A minibinder for a DUF3783 domain-containing protein

The target is a DUF3783 domain-containing protein from Clostridiaceae, or possibly one domain of it: MNNNKVMLIYGFHIGEIAKLDKLIEAKEIPGYKKISSEMSKMKISSILEGYKFEIYNGNLPKEKLVVFNNFNDVEINVAIKCLKEISKGIIMAVVTPTSIDWTFEYLLEHLIEERQWYKDNNPTK

The starting design is a 64-residue minibinder: NLSPAERFAEYRSAVKEEGMSPKKKLRLRSLAFEMSRILAEGMSPENEERFEALLDEYKSLISQ

Predicted complex (target, then binder):
Amino acid sequence: MNNNKVMLIYGFHIGEIAKLDKLIEAKEIPGYKKISSEMSKMKISSILEGYKFEIYNGNLPKEKLVVFNNFNDVEINVAIKCLKEISKGIIMAVVTPTSIDWTFEYLLEHLIEERQWYKDNNPTK
Amino acid sequence: NLSPAERFAEYRSAVKEEGMSPKKKLRLRSLAFEMSRILAEGMSPENEERFEALLDEYKSLISQ
């Protein structure tokens, strides 16, 4: 839906964000929008459009998340390299026609389950 | 004839991630997880249709 090239980032510390800012400028990749646990009930579509919602006090898992919107293959490849220089254990995903309608909290929980499923190496029969 | 689950397993075993773009890797992993959830829920007519659509995309991506 949203044509803006932006990555949504969650769970990064201020020093990590400062490193990311430098890498974005140096590598000329699209920028980011920070999201926080207060946005837990917002749909991804609403976050991408910049709507403001009533703040929600949610206890979301303490994970690092990056969700790419409208990045091409080259941009994602460069962005992943940059992010790996900054931190380990980052959950990464792309916005899809399905996930764009999910709330942030549902998306994060879904991706944590996906990570665990993938680690098991035998997710289905 | 292979069941939907057997076709998924066959395609998944043929995946070669070497040289694959990060964007494609992310999508394939998401598709595999979604299909596994559908299998766990059960193959109602609605879920079978959803599974087949996901499986078609999966096959298409690994063929590129």

The site spans a helical stretch of the target bearing Asp73, Ile76 and Asn77, a nonpolar strand segment from Met92 to Val94, and a helical face bearing His110, Glu113, Glu114, Trp117 and Tyr118. The binder meets it mainly through its second helix. All structures and binding effects here come from computation, not measurement. Each variant is made from and compared with the parent, meaning the best design so far.

The binder's Phe33, on helix 2, rests against target His110, Glu113, Glu114 and Trp117. What does F33K do? Predicted affinity decreases sharply, and the variant cannot be placed on the target with confidence. Lysine could in principle pair with the glutamates, but a flexible charged chain probably cannot replace the broad surface of a ring.

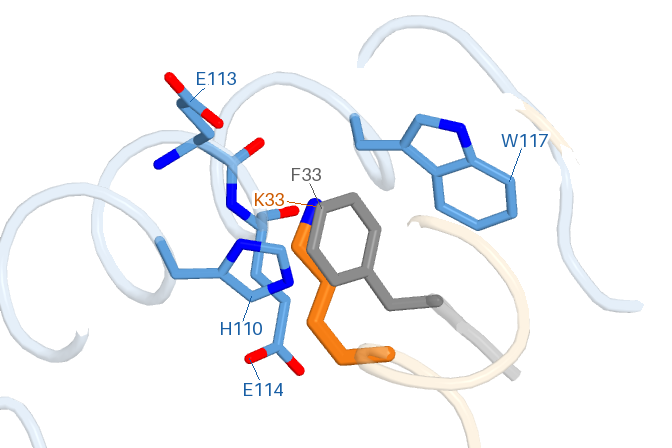
F33K is shown with the old side chain in gray, the new one in orange, and target His110, Glu113, Glu114 and Trp117 in blue. Dashes in these pictures mark polar contacts in a single prediction; only those that persist from model to model count as bonds in the text.

One turn earlier, binder Arg29 lies against target Tyr118 and hydrogen-bonds to it. How does R29N fare? Predicted binding is greatly reduced, and no reliable pose emerges. Asparagine can also form hydrogen bonds, but it may be too short to reach or cover the tyrosine.

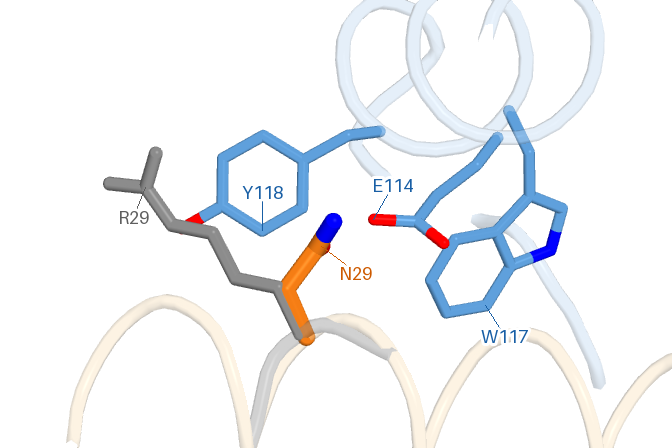
R29N is laid onto the parent's pose near target Glu114, Trp117 and Tyr118.

Also on helix 2, Arg27 grazes target Thr96, while Ser36 touches and hydrogen-bonds to target Trp117. What follows from R27N+S36L? The pair is predicted to be very harmful, leaving the binder's placement uncertain. Leucine has no hydroxyl and might crowd the tryptophan, though the effects of the two edits cannot be separated.

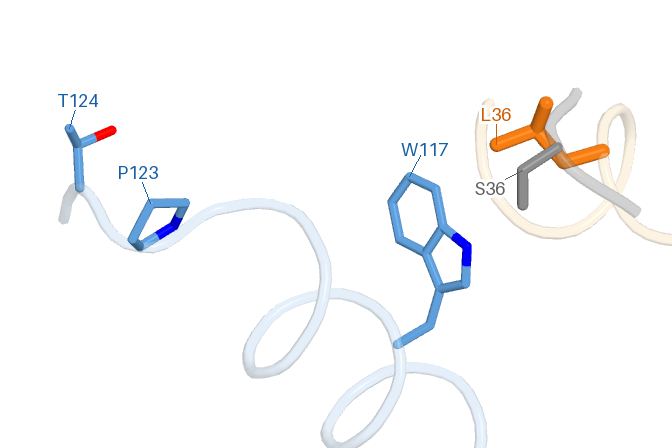
S36L appears with target Trp117, Pro123 and Thr124.

Near the start of helix 2, Lys23 hydrogen-bonds to the backbone of target Phe71 and lies along target Asp73 and Ile76. What happens with K23E? There is a large decrease in predicted affinity, with no dependable model of the complex. A likely cause is repulsion between the new carboxylate and Asp73.

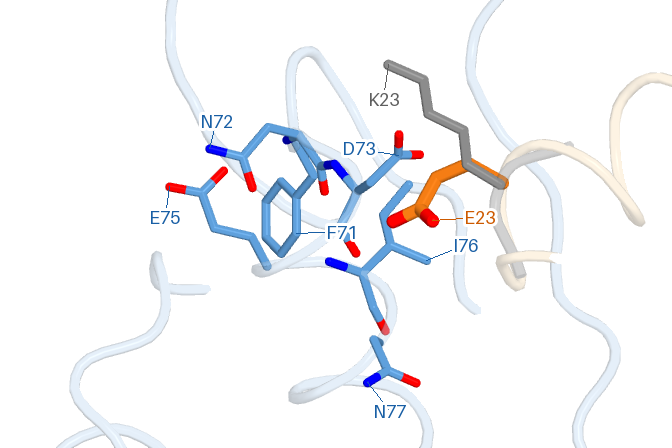
K23E is overlaid on the parent's pose beside target Phe71, Asn72, Asp73, Glu75, Ile76 and Asn77.

F33I puts a branched nonpolar side chain where the binder's ring meets target His110, Glu113, Glu114 and Trp117. How does it compare? Predicted binding is severely reduced, and the new contacts cannot be assigned. Hydrophobicity alone seems insufficient here, which suggests that the ring's reach and flat shape matter.

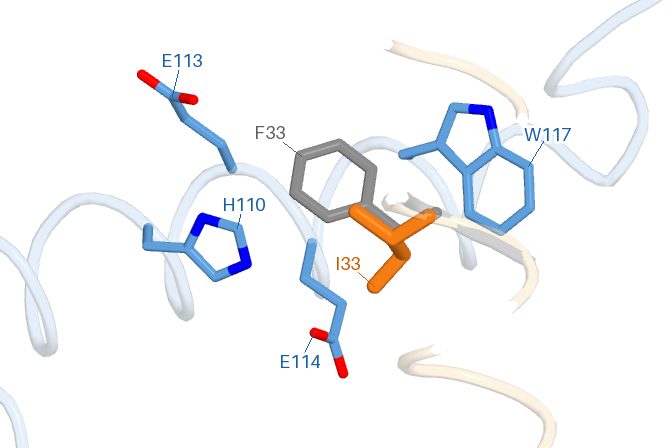
F33I is set on the parent's pose among target His110, Glu113, Glu114 and Trp117.

Binder Arg27 makes only glancing contact with target Thr96. What comes of R27W? The edit is predicted to be harmless but no real help, so the parent stays. The tryptophan lies against target Val94, Thr96 and Pro97, while binder Ser21 gains contact with target Asp73, and binder Leu26 with Val94. However, binder Glu17 and Arg29 both lose their hydrogen bonds to target Tyr118, so gains and losses may cancel.

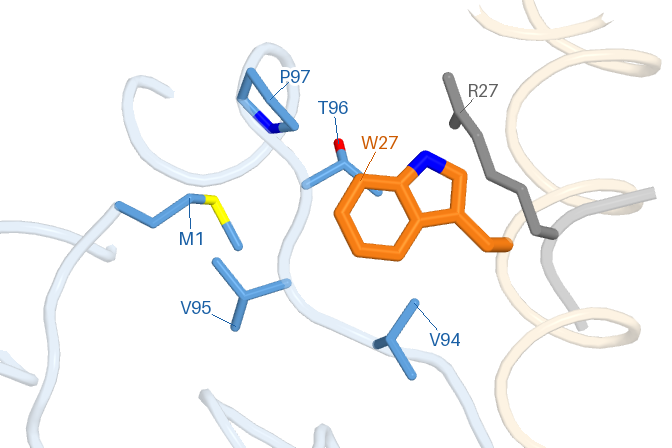
R27W is drawn with target Met1, Val94, Val95, Thr96 and Pro97.

Leu26, on helix 2, sits against the target's strand at Met92 and Ala93. What is the effect of L26W? Predicted affinity decreases steeply, and the binder finds no trustworthy pose. The space between helix and strand is probably too tight for a rigid indole.

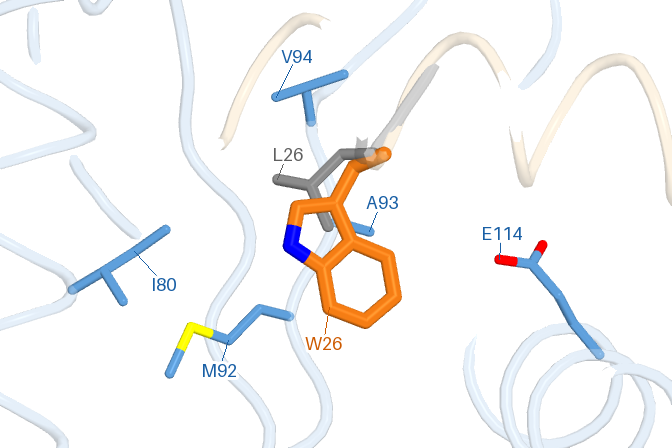
L26W is laid onto the parent's pose with target Ile80, Met92, Ala93, Val94 and Glu114.

A turn further along the binder, Ser30 only brushes target Glu114. Where does S30N leave the design? Predicted binding is essentially unchanged, and the edit is not kept. Asn30 hydrogen-bonds to Glu114, and binder Arg37 now also leans on target His110. The new bond may do little more than repay the cost of taking polar groups out of water.

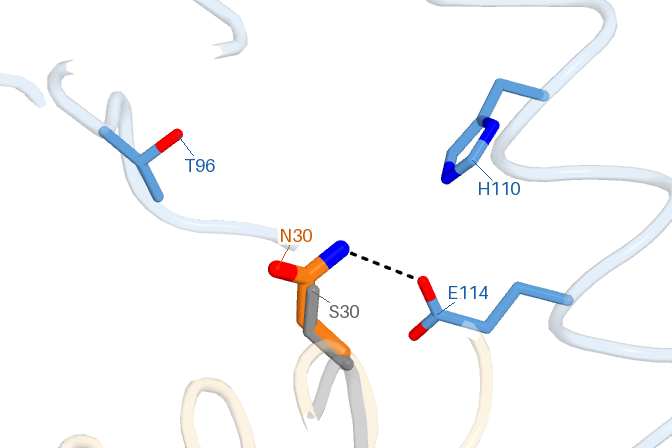
S30N is shown near target Thr96, His110 and Glu114.

S30R replaces the same serine, at the edge of target Glu114, with a long, positively charged side chain. What results? The edit is predicted to be strongly harmful, and no convincing complex is modelled. The charges are complementary, but a position that accepts serine and asparagine may lack room for arginine.

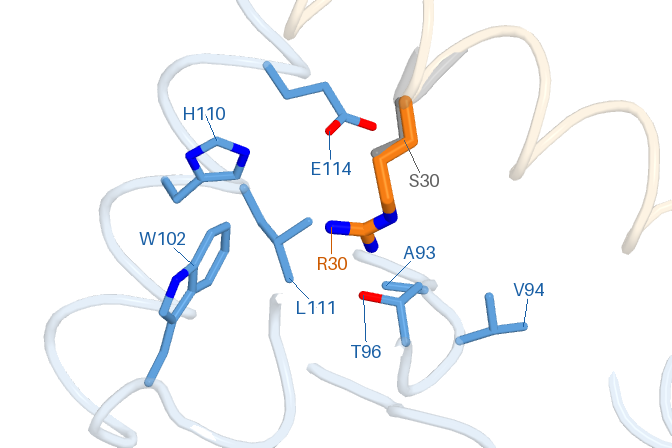
S30R is overlaid on the parent's pose amid target Ala93, Val94, Thr96, Trp102, His110, Leu111 and Glu114.

On helix 2, Ala32 touches target Trp117, and Arg37 hydrogen-bonds to target His110. How does A32I+R37V turn out? Predicted binding is much reduced, with the pose unresolved. Isoleucine may crowd the tryptophan, valine cannot make arginine's hydrogen bond, and both are beta-branched residues that suit a helix less well. Either edit could be responsible.

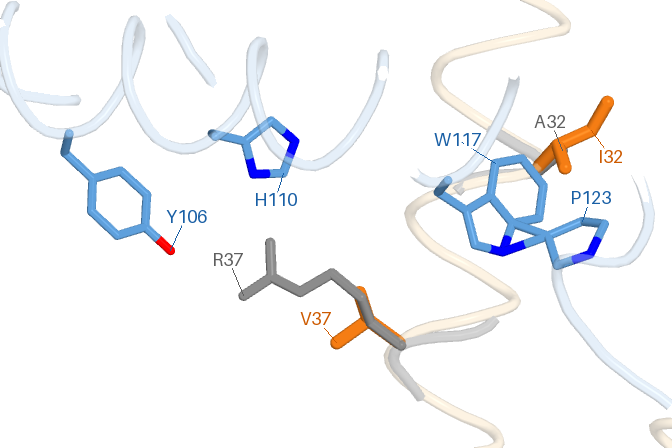
A32I+R37V is set on the parent's pose with target Tyr106, His110, Trp117 and Pro123.

S30K+A32L enlarges two binder residues, the serine that skims target Glu114 and the alanine against target Trp117. What is the outcome? Predicted affinity decreases by a wide margin, and the contacts cannot be modelled reliably. Crowding would fit the earlier results with arginine at 30 and isoleucine at 32, but neither edit is tested alone.

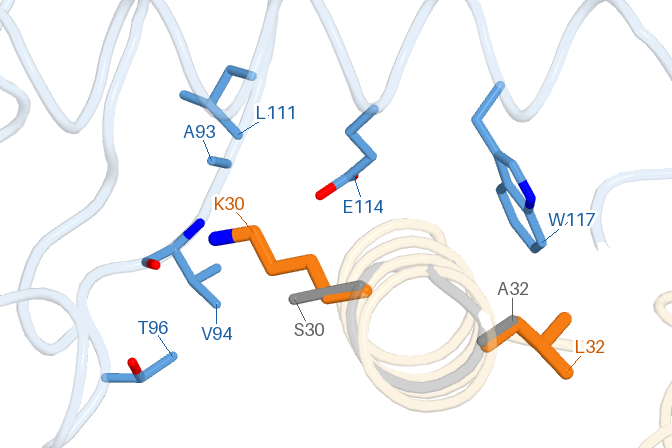
S30K+A32L is laid onto the parent's pose beside target Ala93, Val94, Thr96, Leu111, Glu114 and Trp117.

F33H offers a different ring to target His110, Glu113, Glu114 and Trp117, the neighbors of binder Phe33. How does histidine do? Predicted binding is reduced, though less than with lysine or isoleucine. The pose is again uncertain, but a flat imidazole plausibly preserves some of phenylalanine's fit while being too small and polar to replace it.

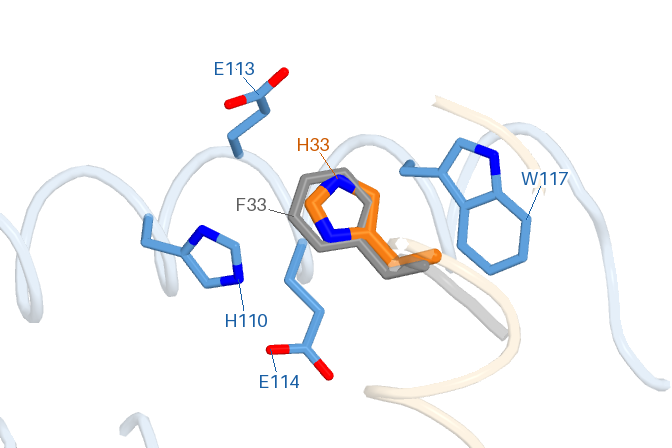
F33H appears among target His110, Glu113, Glu114 and Trp117.

L26A trims the binder's leucine over target Met92 and Ala93 to a methyl group. What does this do? It is predicted to be harmful, although less so than tryptophan, and yields no secure placement. Alanine probably leaves a gap over the strand. Together, the two variants suggest a need for a medium-sized nonpolar side chain.

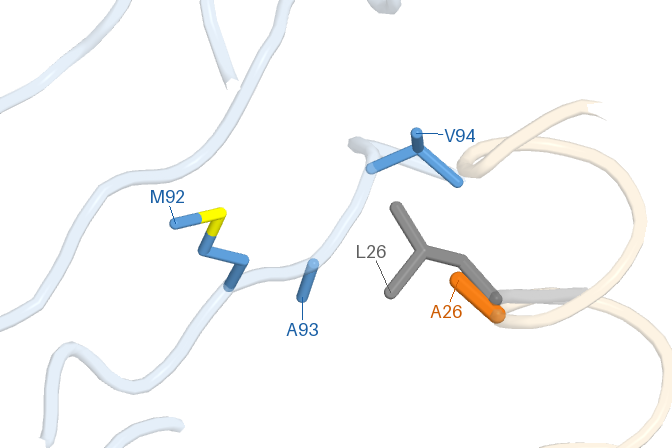
L26A is overlaid on the parent's pose by target Met92, Ala93 and Val94.

Binder Lys23 touches target Asp73 and Ile76 and donates a hydrogen bond to the target backbone at Phe71. What about K23L? Predicted binding is improved, and this variant becomes the parent. Leu23 gives up the hydrogen bond but still contacts Asp73 and Ile76. It may cover Ile76 without the cost of partly burying a charge, and without the repulsion suspected for glutamate.

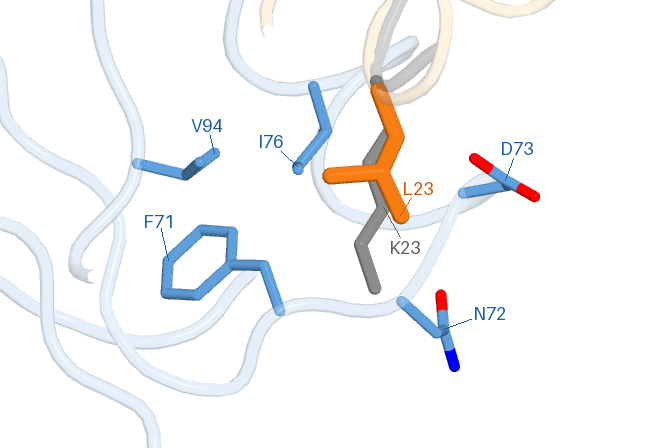
K23L is drawn with target Phe71, Asn72, Asp73, Ile76 and Val94.

In this parent, Arg12 on helix 1 lies against target Trp117 and hydrogen-bonds to target Asn122 and the backbone of Asn121. How does R12F fare? Predicted affinity increases, so the edit joins K23L in the parent. Phe12 contacts both Trp117 and target Tyr118, and binder Phe8 now reaches Trp117 too. This aromatic cluster probably offers more than the lost hydrogen bonds, for which water can compete.

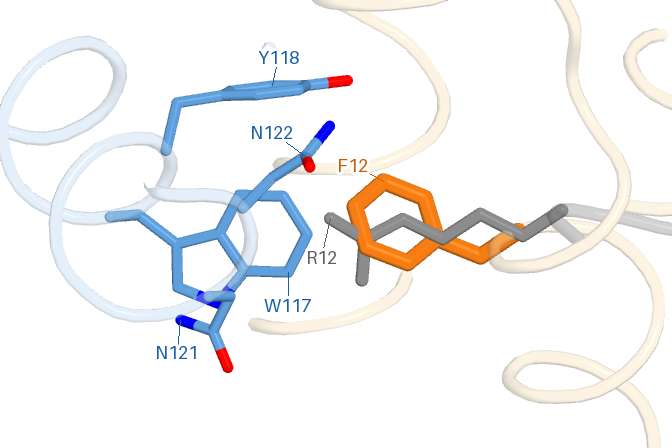
R12F is shown beside target Trp117, Tyr118, Asn121 and Asn122.

Pro22, at the start of helix 2, rests on target Asn77, while binder Glu34 has no consistent target contact. What does P22G+E34I bring? The pair is predicted to be helpful and is carried forward. The backbone of Gly22 hydrogen-bonds to Asn77, Ile34 grazes target His110, and binder Leu23 loses a contact it had with target Val94. Glycine has the backbone NH that proline lacks and may let the helix end settle differently, but neither edit can be credited alone.

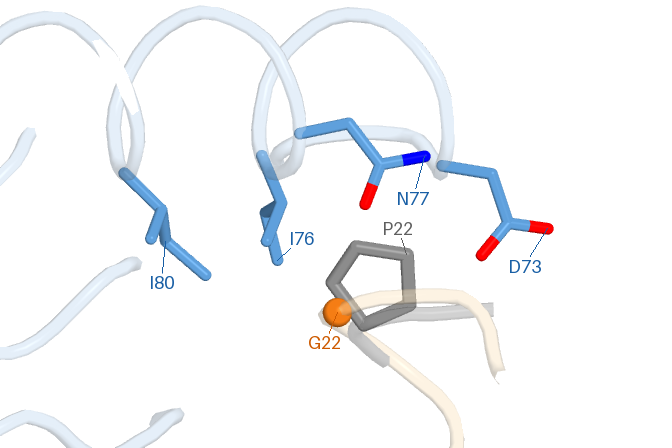
P22G appears with target Asp73, Ile76, Asn77 and Ile80.

In the updated parent, binder Phe33 still meets target His110, Glu113, Glu114 and Trp117. What does F33K do in this setting? Predicted binding is again greatly reduced, with no credible pose, and the parent stays. The gains elsewhere apparently cannot make up for losing the ring.

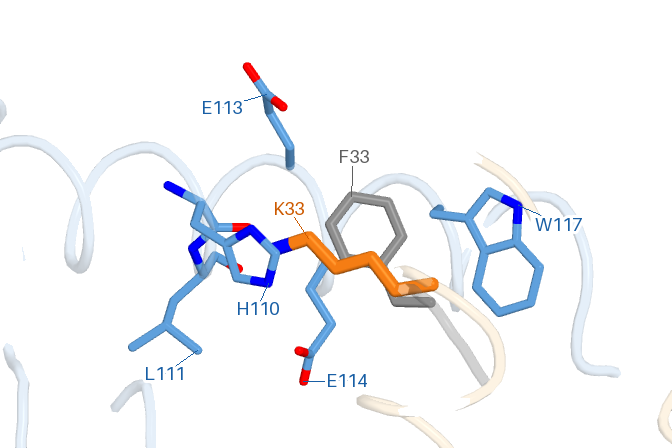
F33K is laid onto the parent's pose among target His110, Leu111, Glu113, Glu114 and Trp117.

The best design carries R12F+P22G+K23L+E34I. Its predicted binding is greatly improved over the start, and its interface is modelled with confidence.

Its sequence is: NLSPAERFAEYFSAVKEEGMSGLKKLRLRSLAFIMSRILAEGMSPENEERFEALLDEYKSLISQ

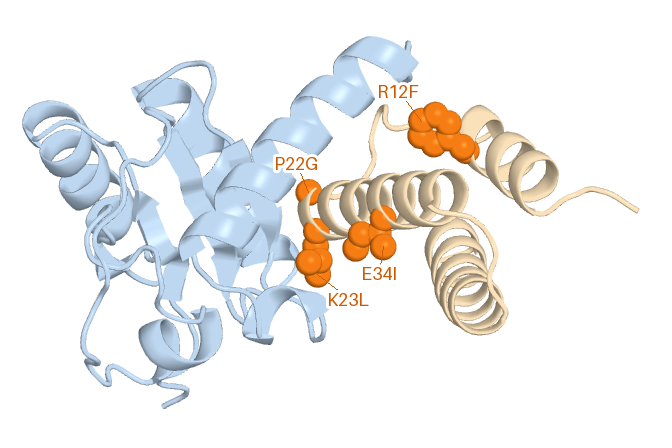
The whole final complex is shown with the target in pale blue, the binder in pale orange, and the side chains that differ from the start as orange spheres.

For this target, the predictions favor closely fitted, largely nonpolar contacts along helix 2. Binder position 33 prefers phenylalanine against target His110, Glu113, Glu114 and Trp117. Position 26 prefers leucine, which in the final model covers target Phe68, Met92, Ala93 and Val94. Leucine also suits position 23, beside target Asp73 and Ile76, and the long arginine at 29 suits target Tyr118. From helix 1, phenylalanine is favored at 12, joining binder Phe8 around target Trp117.

Polar contacts flank this core in the model. Binder Ser21 and the backbone of Gly22 hydrogen-bond to target Asp73 and Asn77, respectively, although Gly22 is supported only in combination with Ile34. At the other end, binder Arg37 hydrogen-bonds to target His110 and forms a salt bridge with target Glu113. Keeping that arginine, and the small Ala32 and Ser36 against the target's tryptophan, also appears favorable, though the evidence comes from paired edits.

The predictions disfavor lysine, isoleucine or histidine at binder position 33, much larger or smaller residues at 26, a negative charge at 23, a short side chain at 29, and a long basic one at 30. Added contacts from tryptophan at 27 or asparagine at 30 bring no clear predicted gain, and a nearby target glutamate is not reason enough to add a positive charge.